The target is an HD-GYP domain-containing protein from Clostridia, and the sequence used here may be just one domain of it. The binding site is a mostly helical surface that takes in the N-terminus and combines exposed hydrophobic side chains with polar and charged ones.

Target sequence: MEEVSKLVQTLKFHHDGTFQHSLNASRLATWLARKLGLSQAEVMEISIGALLHDFGKTKVDATVLDKPSSLTTEEWRQIRKHPRDGVAMLSAYPWADNLHPMVAYHHERLDGRGYIGLAGDTIPLSAKIVCIADAFDAMISPRPYQTSRTLTQCWEELERNSGTQFDKDLVAPFISVTGRIKIT

Starting binder, a 67-residue minibinder: QSKSEYQFKQLYFALKPLIKERHAKNPDEKIIKIIRKFEKVYEKFEKTGNVEYAIGELIDLYLELFE

The two are predicted to dock like this:
Amino acid sequence: MEEVSKLVQTLKFHHDGTFQHSLNASRLATWLARKLGLSQAEVMEISIGALLHDFGKTKVDATVLDKPSSLTTEEWRQIRKHPRDGVAMLSAYPWADNLHPMVAYHHERLDGRGYIGLAGDTIPLSAKIVCIADAFDAMISPRPYQTSRTLTQCWEELERNSGTQFDKDLVAPFISVTGRIKIT
Amino acid sequence: QSKSEYQFKQLYFALKPLIKERHAKNPDEKIIKIIRKFEKVYEKFEKTGNVEYAIGELIDLYLELFE
Repeated sequence: MEEVSKLVQTLKFHHDGTFQHSLNASRLATWLARKLGLSQAEVMEISIGALLHDFGKTKVDATVLDKPSSLTTEEWRQIRKHPRDGVAMLSAYPWADNLHPMVAYHHERLDGRGYIGLAGDTIPLSAKIVCIADAFDAMISPRPYQTSRTLTQCWEELERNSGTQFDKDLVAPFISVTGRIKIT
Repeated sequence: QSKSEYQFKQLYFALKPLIKERHAKNPDEKIIKIIRKFEKVYEKFEKTGNVEYAIGELIDLYLELFE
């Protein structure tokens, strides 16, 4: 009954920063899914999938996740496994099968230059939703040794990557839901 | 139980400790109101069995949590 809670707490204890990122991305993905007029069941499924999209990072050393500087090639290789590792870990839960696309493909790009190389409409809509929410949170969140981007800078970056990194039909709706965010 | 009901319970019980921890760390009248509404969502679901309505209320509260 409380399997999602257990997974969420596992991620949180492993690396709170990754968990907070996942929570923020889940909220943004939920707003976008609702804005697109998806059913309430679909919106909820996306909320859960986005909460767990980075669960494979529990296989990554927390010191690597906390690094204040550029990652080495080997550290990057470790991190790039998290979609596959996340799906493998969630495969133990039949109720999570519908979440797999969001976990597996949230680093896929519409131009096919992502981790696996899926392109265009071969990327499920739920994964596209998590992708833009995850990227936005990464841009706006504070980082060591760097000032966070302003909301306007983030919007400009989303627009520059419309049709390449992000689905062009998601960019305008997503920008509209980000207008509710206060920068802290 | 249906897939929707199972996922509703999963999300509800995943969020419950997160909301309570946020309240404990940074007490806020807004969070207290959200906790009260959150508990009523599950109580109403148990009484009515209306999972579609419960999902809608849960998602509304989830989004309100960080407003």

All structures and binding outcomes here are computed predictions, with nothing measured in the lab.

The binder initially engages with two helices. Helix 1 runs along the target's M1 to S5 and also reaches K12, F19, M44, I48 and W95. Helix 3 covers target residues from L23 to S47. Each design is built on, and compared with, the best one so far, which I call the working design.

The first design is Y62->W, in helix 3, and computed binding goes down. The binder's tyrosine rests against the target's L23 and S47 and hydrogen bonds to S26. Tryptophan keeps L23 and reaches T30, but gives up S47 and the hydrogen bond. The larger ring probably fits less well between the two serines.

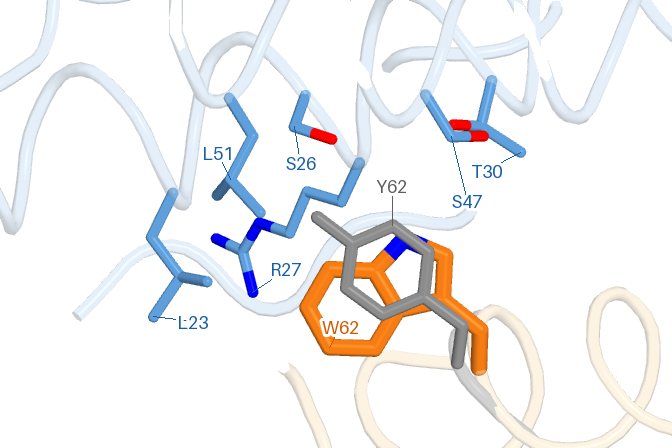
Y62->W near the target's L23, S26, T30 and S47, with the old side chain in gray, the new one in orange and target residues in blue. In every panel, a dashed line is a polar contact in that particular model; the description keeps to bonds found in a majority of the models.

With I55->L/Y62->W, both in helix 3, computed binding drops sharply. The binder's L55 keeps isoleucine's contacts with the target's Q40 and M44 and adds A41. This time W62 does hydrogen bond to S26, and it touches L23, T30 and L51, though still not S47. Over in helix 1, L11 replaces F8 against the target's M44. Restoring a bond to S26 is evidently not enough. The leucine may add a cost of its own, but the contacts do not explain the size of the drop.

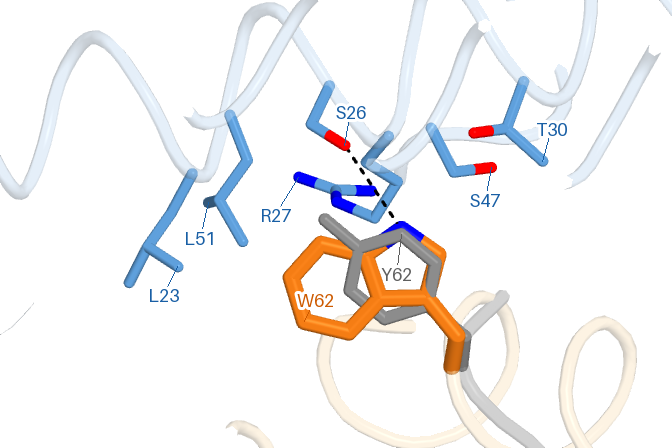
Y62->W with the target's L23, S26, T30, S47 and L51.

Y62->F/L63->D, also in helix 3, sends computed binding down. Without a hydroxyl, the binder's F62 cannot make the hydrogen bond to the target's S26. It leaves S47 and lies along L23, S26, R27 and T30. At binder position 63, leucine covers the target's T30 and W31, whereas aspartate hydrogen bonds to W31 and forms a salt bridge with R180. These polar links may not repay the lost hydrophobic cover, although either mutation could be responsible.

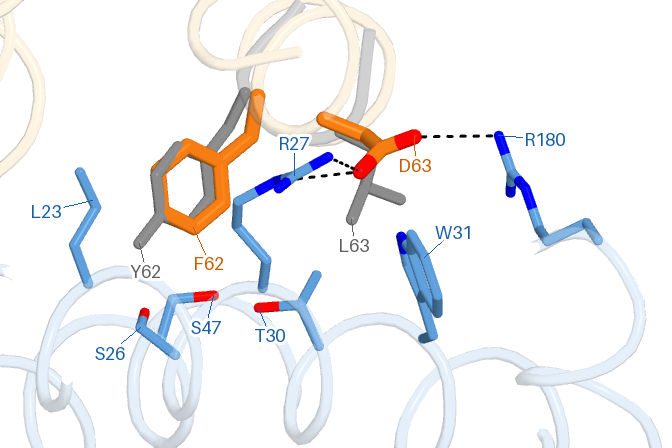
Y62->F/L63->D among the target's S26, T30, W31, S47 and R180.

For F66->L, near the end of helix 3, computed binding goes up. Leucine touches the same target residues as phenylalanine, L23 and R27. Elsewhere, the binder's Q10 gains a hydrogen bond to the target's E3 and I59 reaches Q40, while Y62 loses touch with L23. A smaller aliphatic side chain may settle more easily against L23 and the hydrocarbon stem of R27, but the contacts alone give no clear reason. F66->L is carried into the working design.

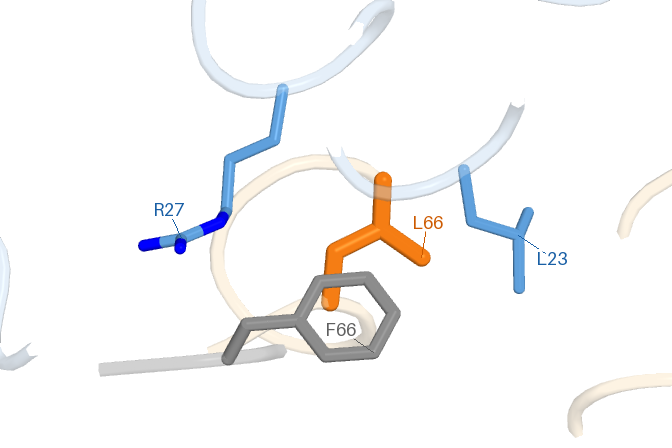
F66->L beside the target's L23 and R27.

A14->N, in helix 1, brings computed binding down steeply. Alanine sits against the target's V4 and S5, and asparagine keeps only V4. The whole binder shifts, so that its Y6 leaves the target's W95 and its Q7 loses both I48 and a hydrogen bond to the W95 backbone. The likely problem is a polar amide in a close, nonpolar contact, where it must shed water without finding a good partner.

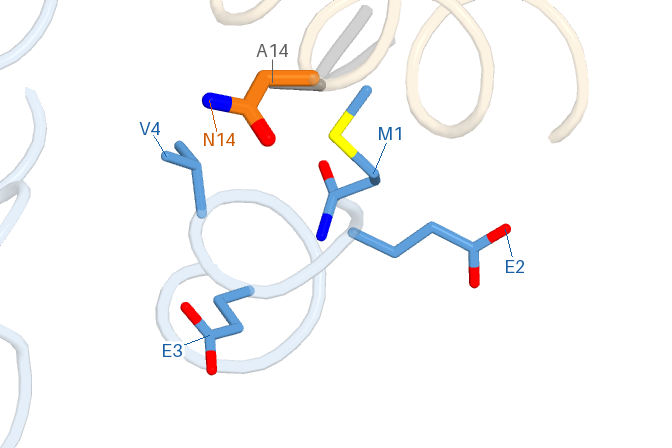
A14->N with the target's M1 to V4, the old binder laid onto the new pose.

E52->D, in helix 3, leaves computed binding about level. The binder's glutamate lies against the target's Q40 and hydrogen bonds to its backbone. Aspartate, one carbon shorter, hardly reaches that residue. Since losing the interaction makes so little difference, it probably contributes little. The working design keeps E52.

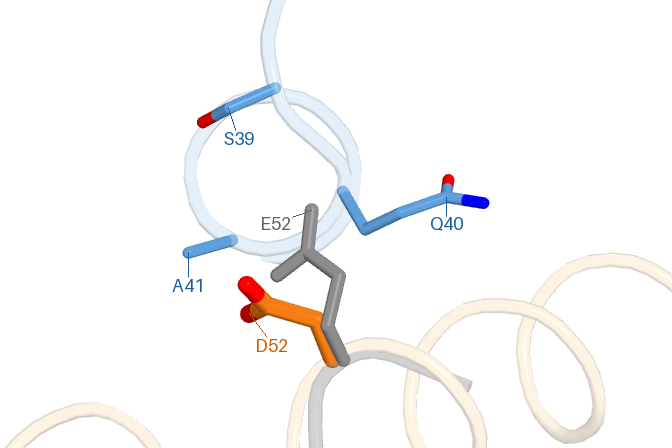
E52->D next to the target's S39, Q40 and A41.

Computed binding also holds steady with F13->H, in helix 1. Histidine lies against the target's M1 and E2 just as phenylalanine does, although the hydrogen bond from the binder's backbone to S5 is no longer seen. This spot by the target's N-terminus seems to accept a more polar ring. F13 stays.

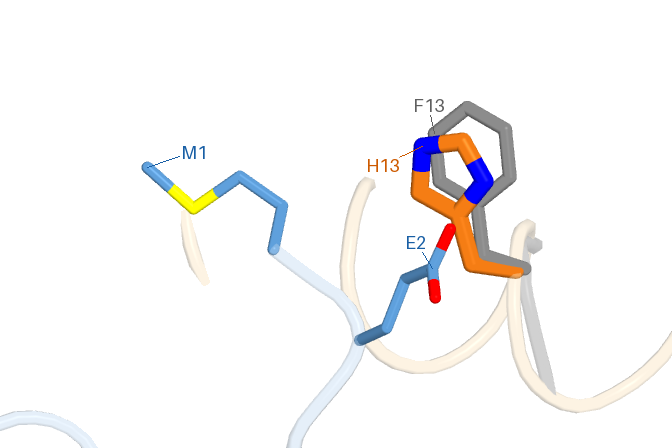
F13->H against the target's M1 and E2.

With I59->Y, in helix 3, computed binding goes down a long way. The binder's isoleucine nestles among the target's R34, Q40, V43 and M44. The tyrosine variant cannot be placed on the target with any confidence, so there are no new contacts to interpret. A reasonable guess is that a long, rigid ring is hard to accommodate where a compact branched side chain fits.

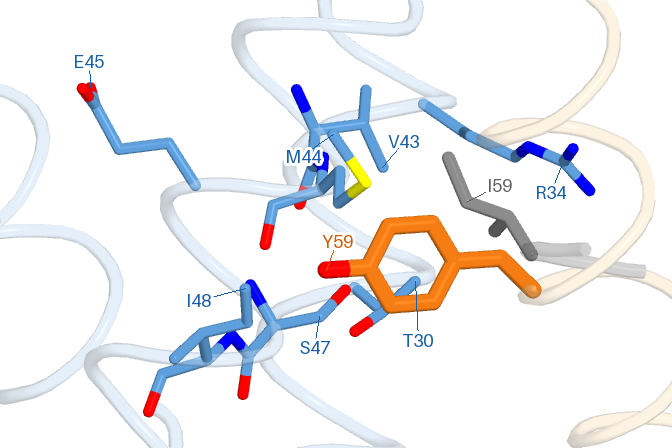
I59->Y near the target's R34, V43 and M44, the variant laid onto the earlier design's pose.

Y6->F/Q7->M changes two neighbors in helix 1, and computed binding rises. The binder's F6 gives up tyrosine's hydrogen bond to the target's E3, stays on W95 and adds M1. At position 7, glutamine touches the target's I48 and hydrogen bonds to N98 and the W95 backbone. Methionine trades those bonds for contact across M44, I48 and W95. Covering this hydrophobic patch appears to be worth more than the polar links, though the credit cannot be divided between the mutations. Both join F66->L in the working design.

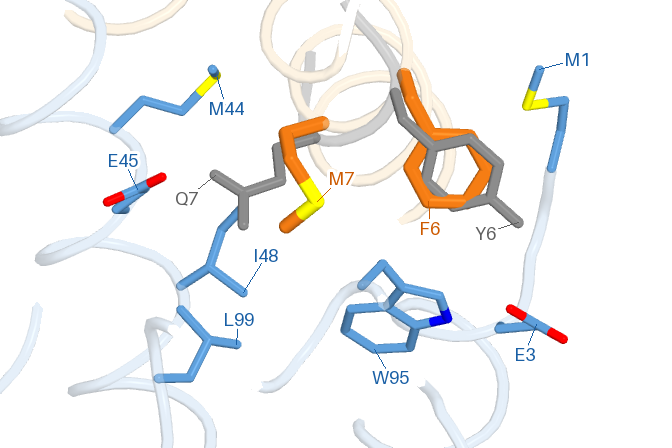
Y6->F/Q7->M with the target's M1, E3, M44, I48 and W95.

L11->F/A14->V, also in helix 1, leaves computed binding essentially unchanged. The binder's F11 keeps leucine's contacts with the target's M44 and I48 and extends to S47, while M7 comes off M44. V14 touches the target's V4 and S5, as alanine does. The extra bulk may simply redistribute the packing. Valine being tolerated in this pair also suggests that asparagine's problem at position 14 is more its polarity or shape than its size. Neither mutation is kept.

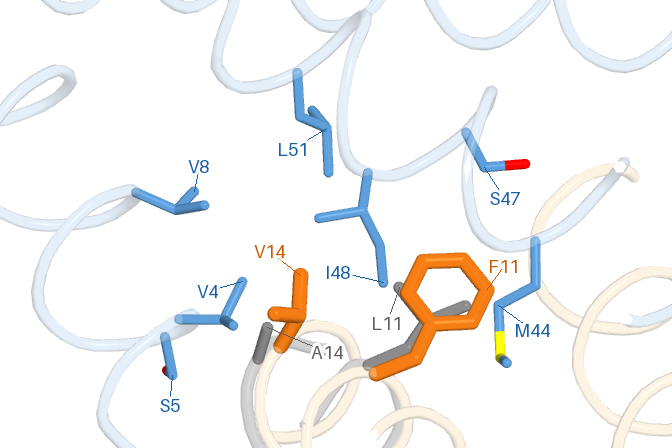
L11->F/A14->V with the target's V4, S5, M44, S47 and I48.

P17->R/I59->Y changes both interface helices, and computed binding falls heavily. The binder's P17 only grazes the target's S5 and Q9, whereas arginine forms a salt bridge with E2. However, the binder now sits in a different pose. Its Y59 has left the target's R34 and V43, lying against M44 and S47 and hydrogen bonding to S26 and the S47 backbone. I59->Y alone already gives a large predicted loss, so this says little about arginine except that it provides no rescue.

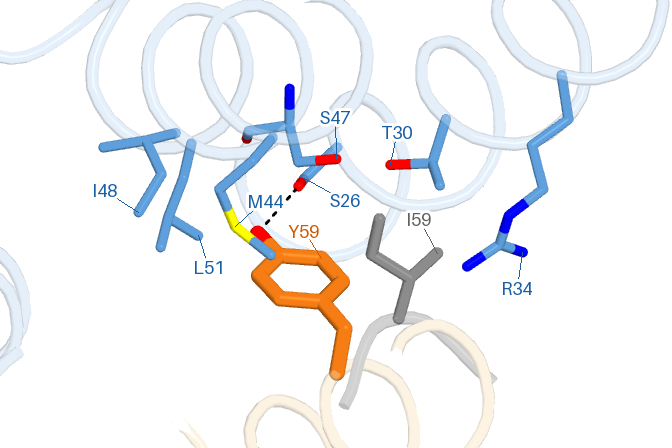
I59->Y with the target's S26, R34, M44 and S47.

Under I55->M/I59->Y, both in helix 3, computed binding goes down. The binder's M55 keeps isoleucine's contacts with the target's Q40 and M44. Y59 stays by R34, V43 and M44, adds T30 and Q40, and hydrogen bonds to the backbone of Q40 and M44. Meanwhile the binder's F6 loses the target's M1, M7 loses M44 and Y62 loses S47. The ring seems to be accommodated at the expense of packing elsewhere. Flexible methionine may help make room, since the loss is milder than in the earlier tyrosine designs.

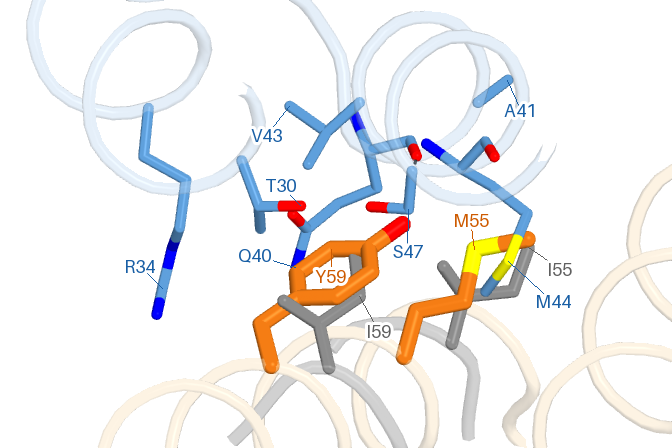
I55->M/I59->Y among the target's T30, R34, Q40, V43 and M44.

The helix 3 pair I59->Y/Y62->F takes computed binding far down. The binder's Y59 again adds the target's T30 and hydrogen bonds to the Q40 and M44 backbone. F62 lacks the hydrogen bond to S26 and moves from S47 toward L23 and R27. In helix 1, F6 and Q10 both lose interactions with the target's M1. Tyrosine at 59 could account for the loss by itself, so the cost of removing the hydroxyl at 62 remains uncertain.

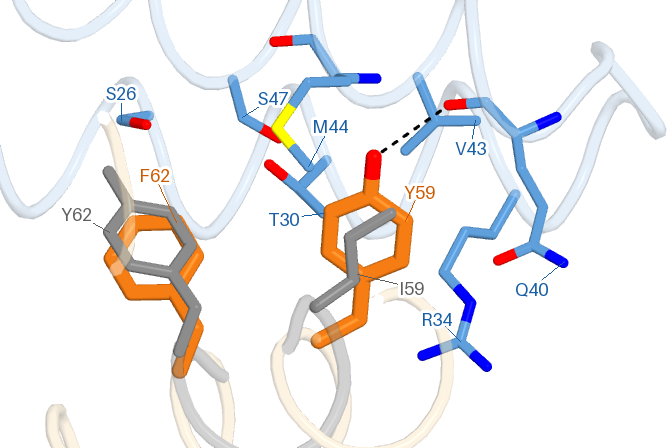
I59->Y/Y62->F with the target's S26, T30, Q40, M44 and S47.

For L18->K/I55->L, in helices 1 and 3 respectively, computed binding goes down by a wide margin. The binder's L18 rests on the target's F19, but lysine leaves that ring and only brushes S5. L55 keeps Q40 and loses M44. The pose shifts, pulling the binder's F6 and M7 off the target's W95, even as K3 gains a salt bridge with E45. Putting a charge in place of a hydrophobic contact is a plausible cause, but I55->L has now featured in two large losses without being tested alone.

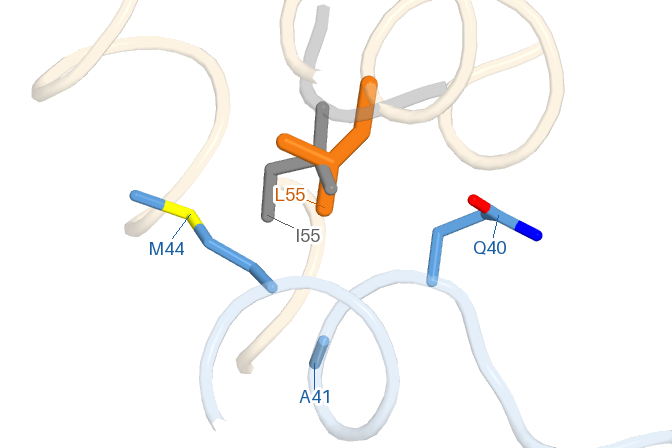
I55->L beside the target's Q40, A41 and M44.

K3->Y/F13->H, both in helix 1, barely moves computed binding. The binder's K3 touches the target's W95. Tyrosine keeps that contact, adds E45 and N98, and hydrogen bonds to the W95 backbone. H13 matches phenylalanine, touching the target's E2 and keeping the backbone hydrogen bond to S5. The gains may be offset elsewhere, as the binder's F6 comes away from the target's M1 and A14 from V4. Neither mutation is carried forward.

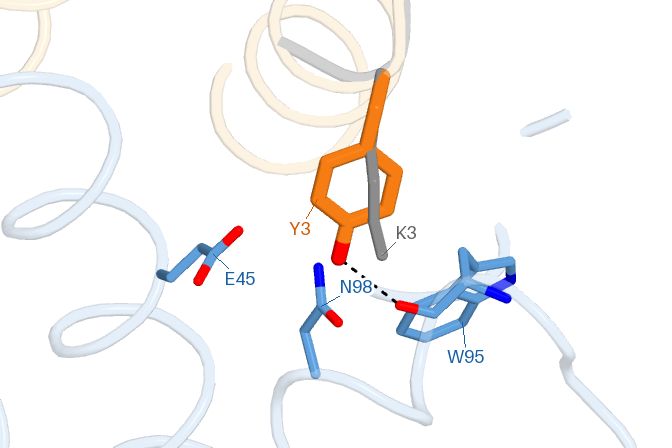
K3->Y near the target's E45, W95 and N98.

The best design overall is Y6->F/Q7->M/F66->L. Its computed binding is higher than that of the starting binder, and its interface is predicted with confidence.

Final sequence: QSKSEFMFKQLYFALKPLIKERHAKNPDEKIIKIIRKFEKVYEKFEKTGNVEYAIGELIDLYLELLE

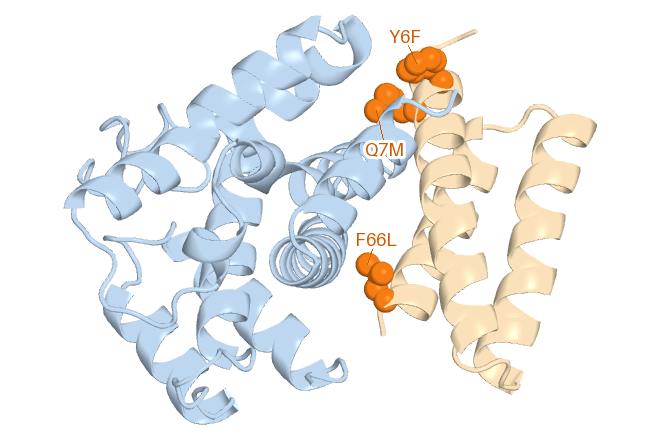
The final complex, with the target in pale blue, the binder in pale orange and the side chains that differ from the start as orange spheres.

For this target, the predictions favor well-fitted hydrophobic side chains on both helices. On binder helix 1, that means F6 and M7, as a pair, and L11 covering the patch formed by the target's M44, I48 and W95. Position 14 suits a small nonpolar residue against the target's V4 and S5, and L18 is worth keeping on F19. On helix 3, the predictions favor isoleucine at 55 and 59 around the target's Q40, V43 and M44, tyrosine at 62 between S26 and S47, leucine at 63 on T30 and W31, and leucine over phenylalanine at 66 against L23 and R27.

The best design also retains the binder's Q10 hydrogen bonds to the target's N-terminal backbone, and salt bridges from binder E21 to target K12 and binder D60 to target R34, though none of these binder residues is mutated here. Binder positions 3, 13 and 52 look more forgiving.

The clearest things to avoid are asparagine at 14, tyrosine at 59 and tryptophan at 62. Lysine at 18, leucine at 55, phenylalanine at 62 and aspartate at 63 are suspect, but appear only alongside other mutations. Be wary of trading a snug nonpolar contact for a new hydrogen bond or salt bridge, since several designs gain such bonds while computed binding goes down.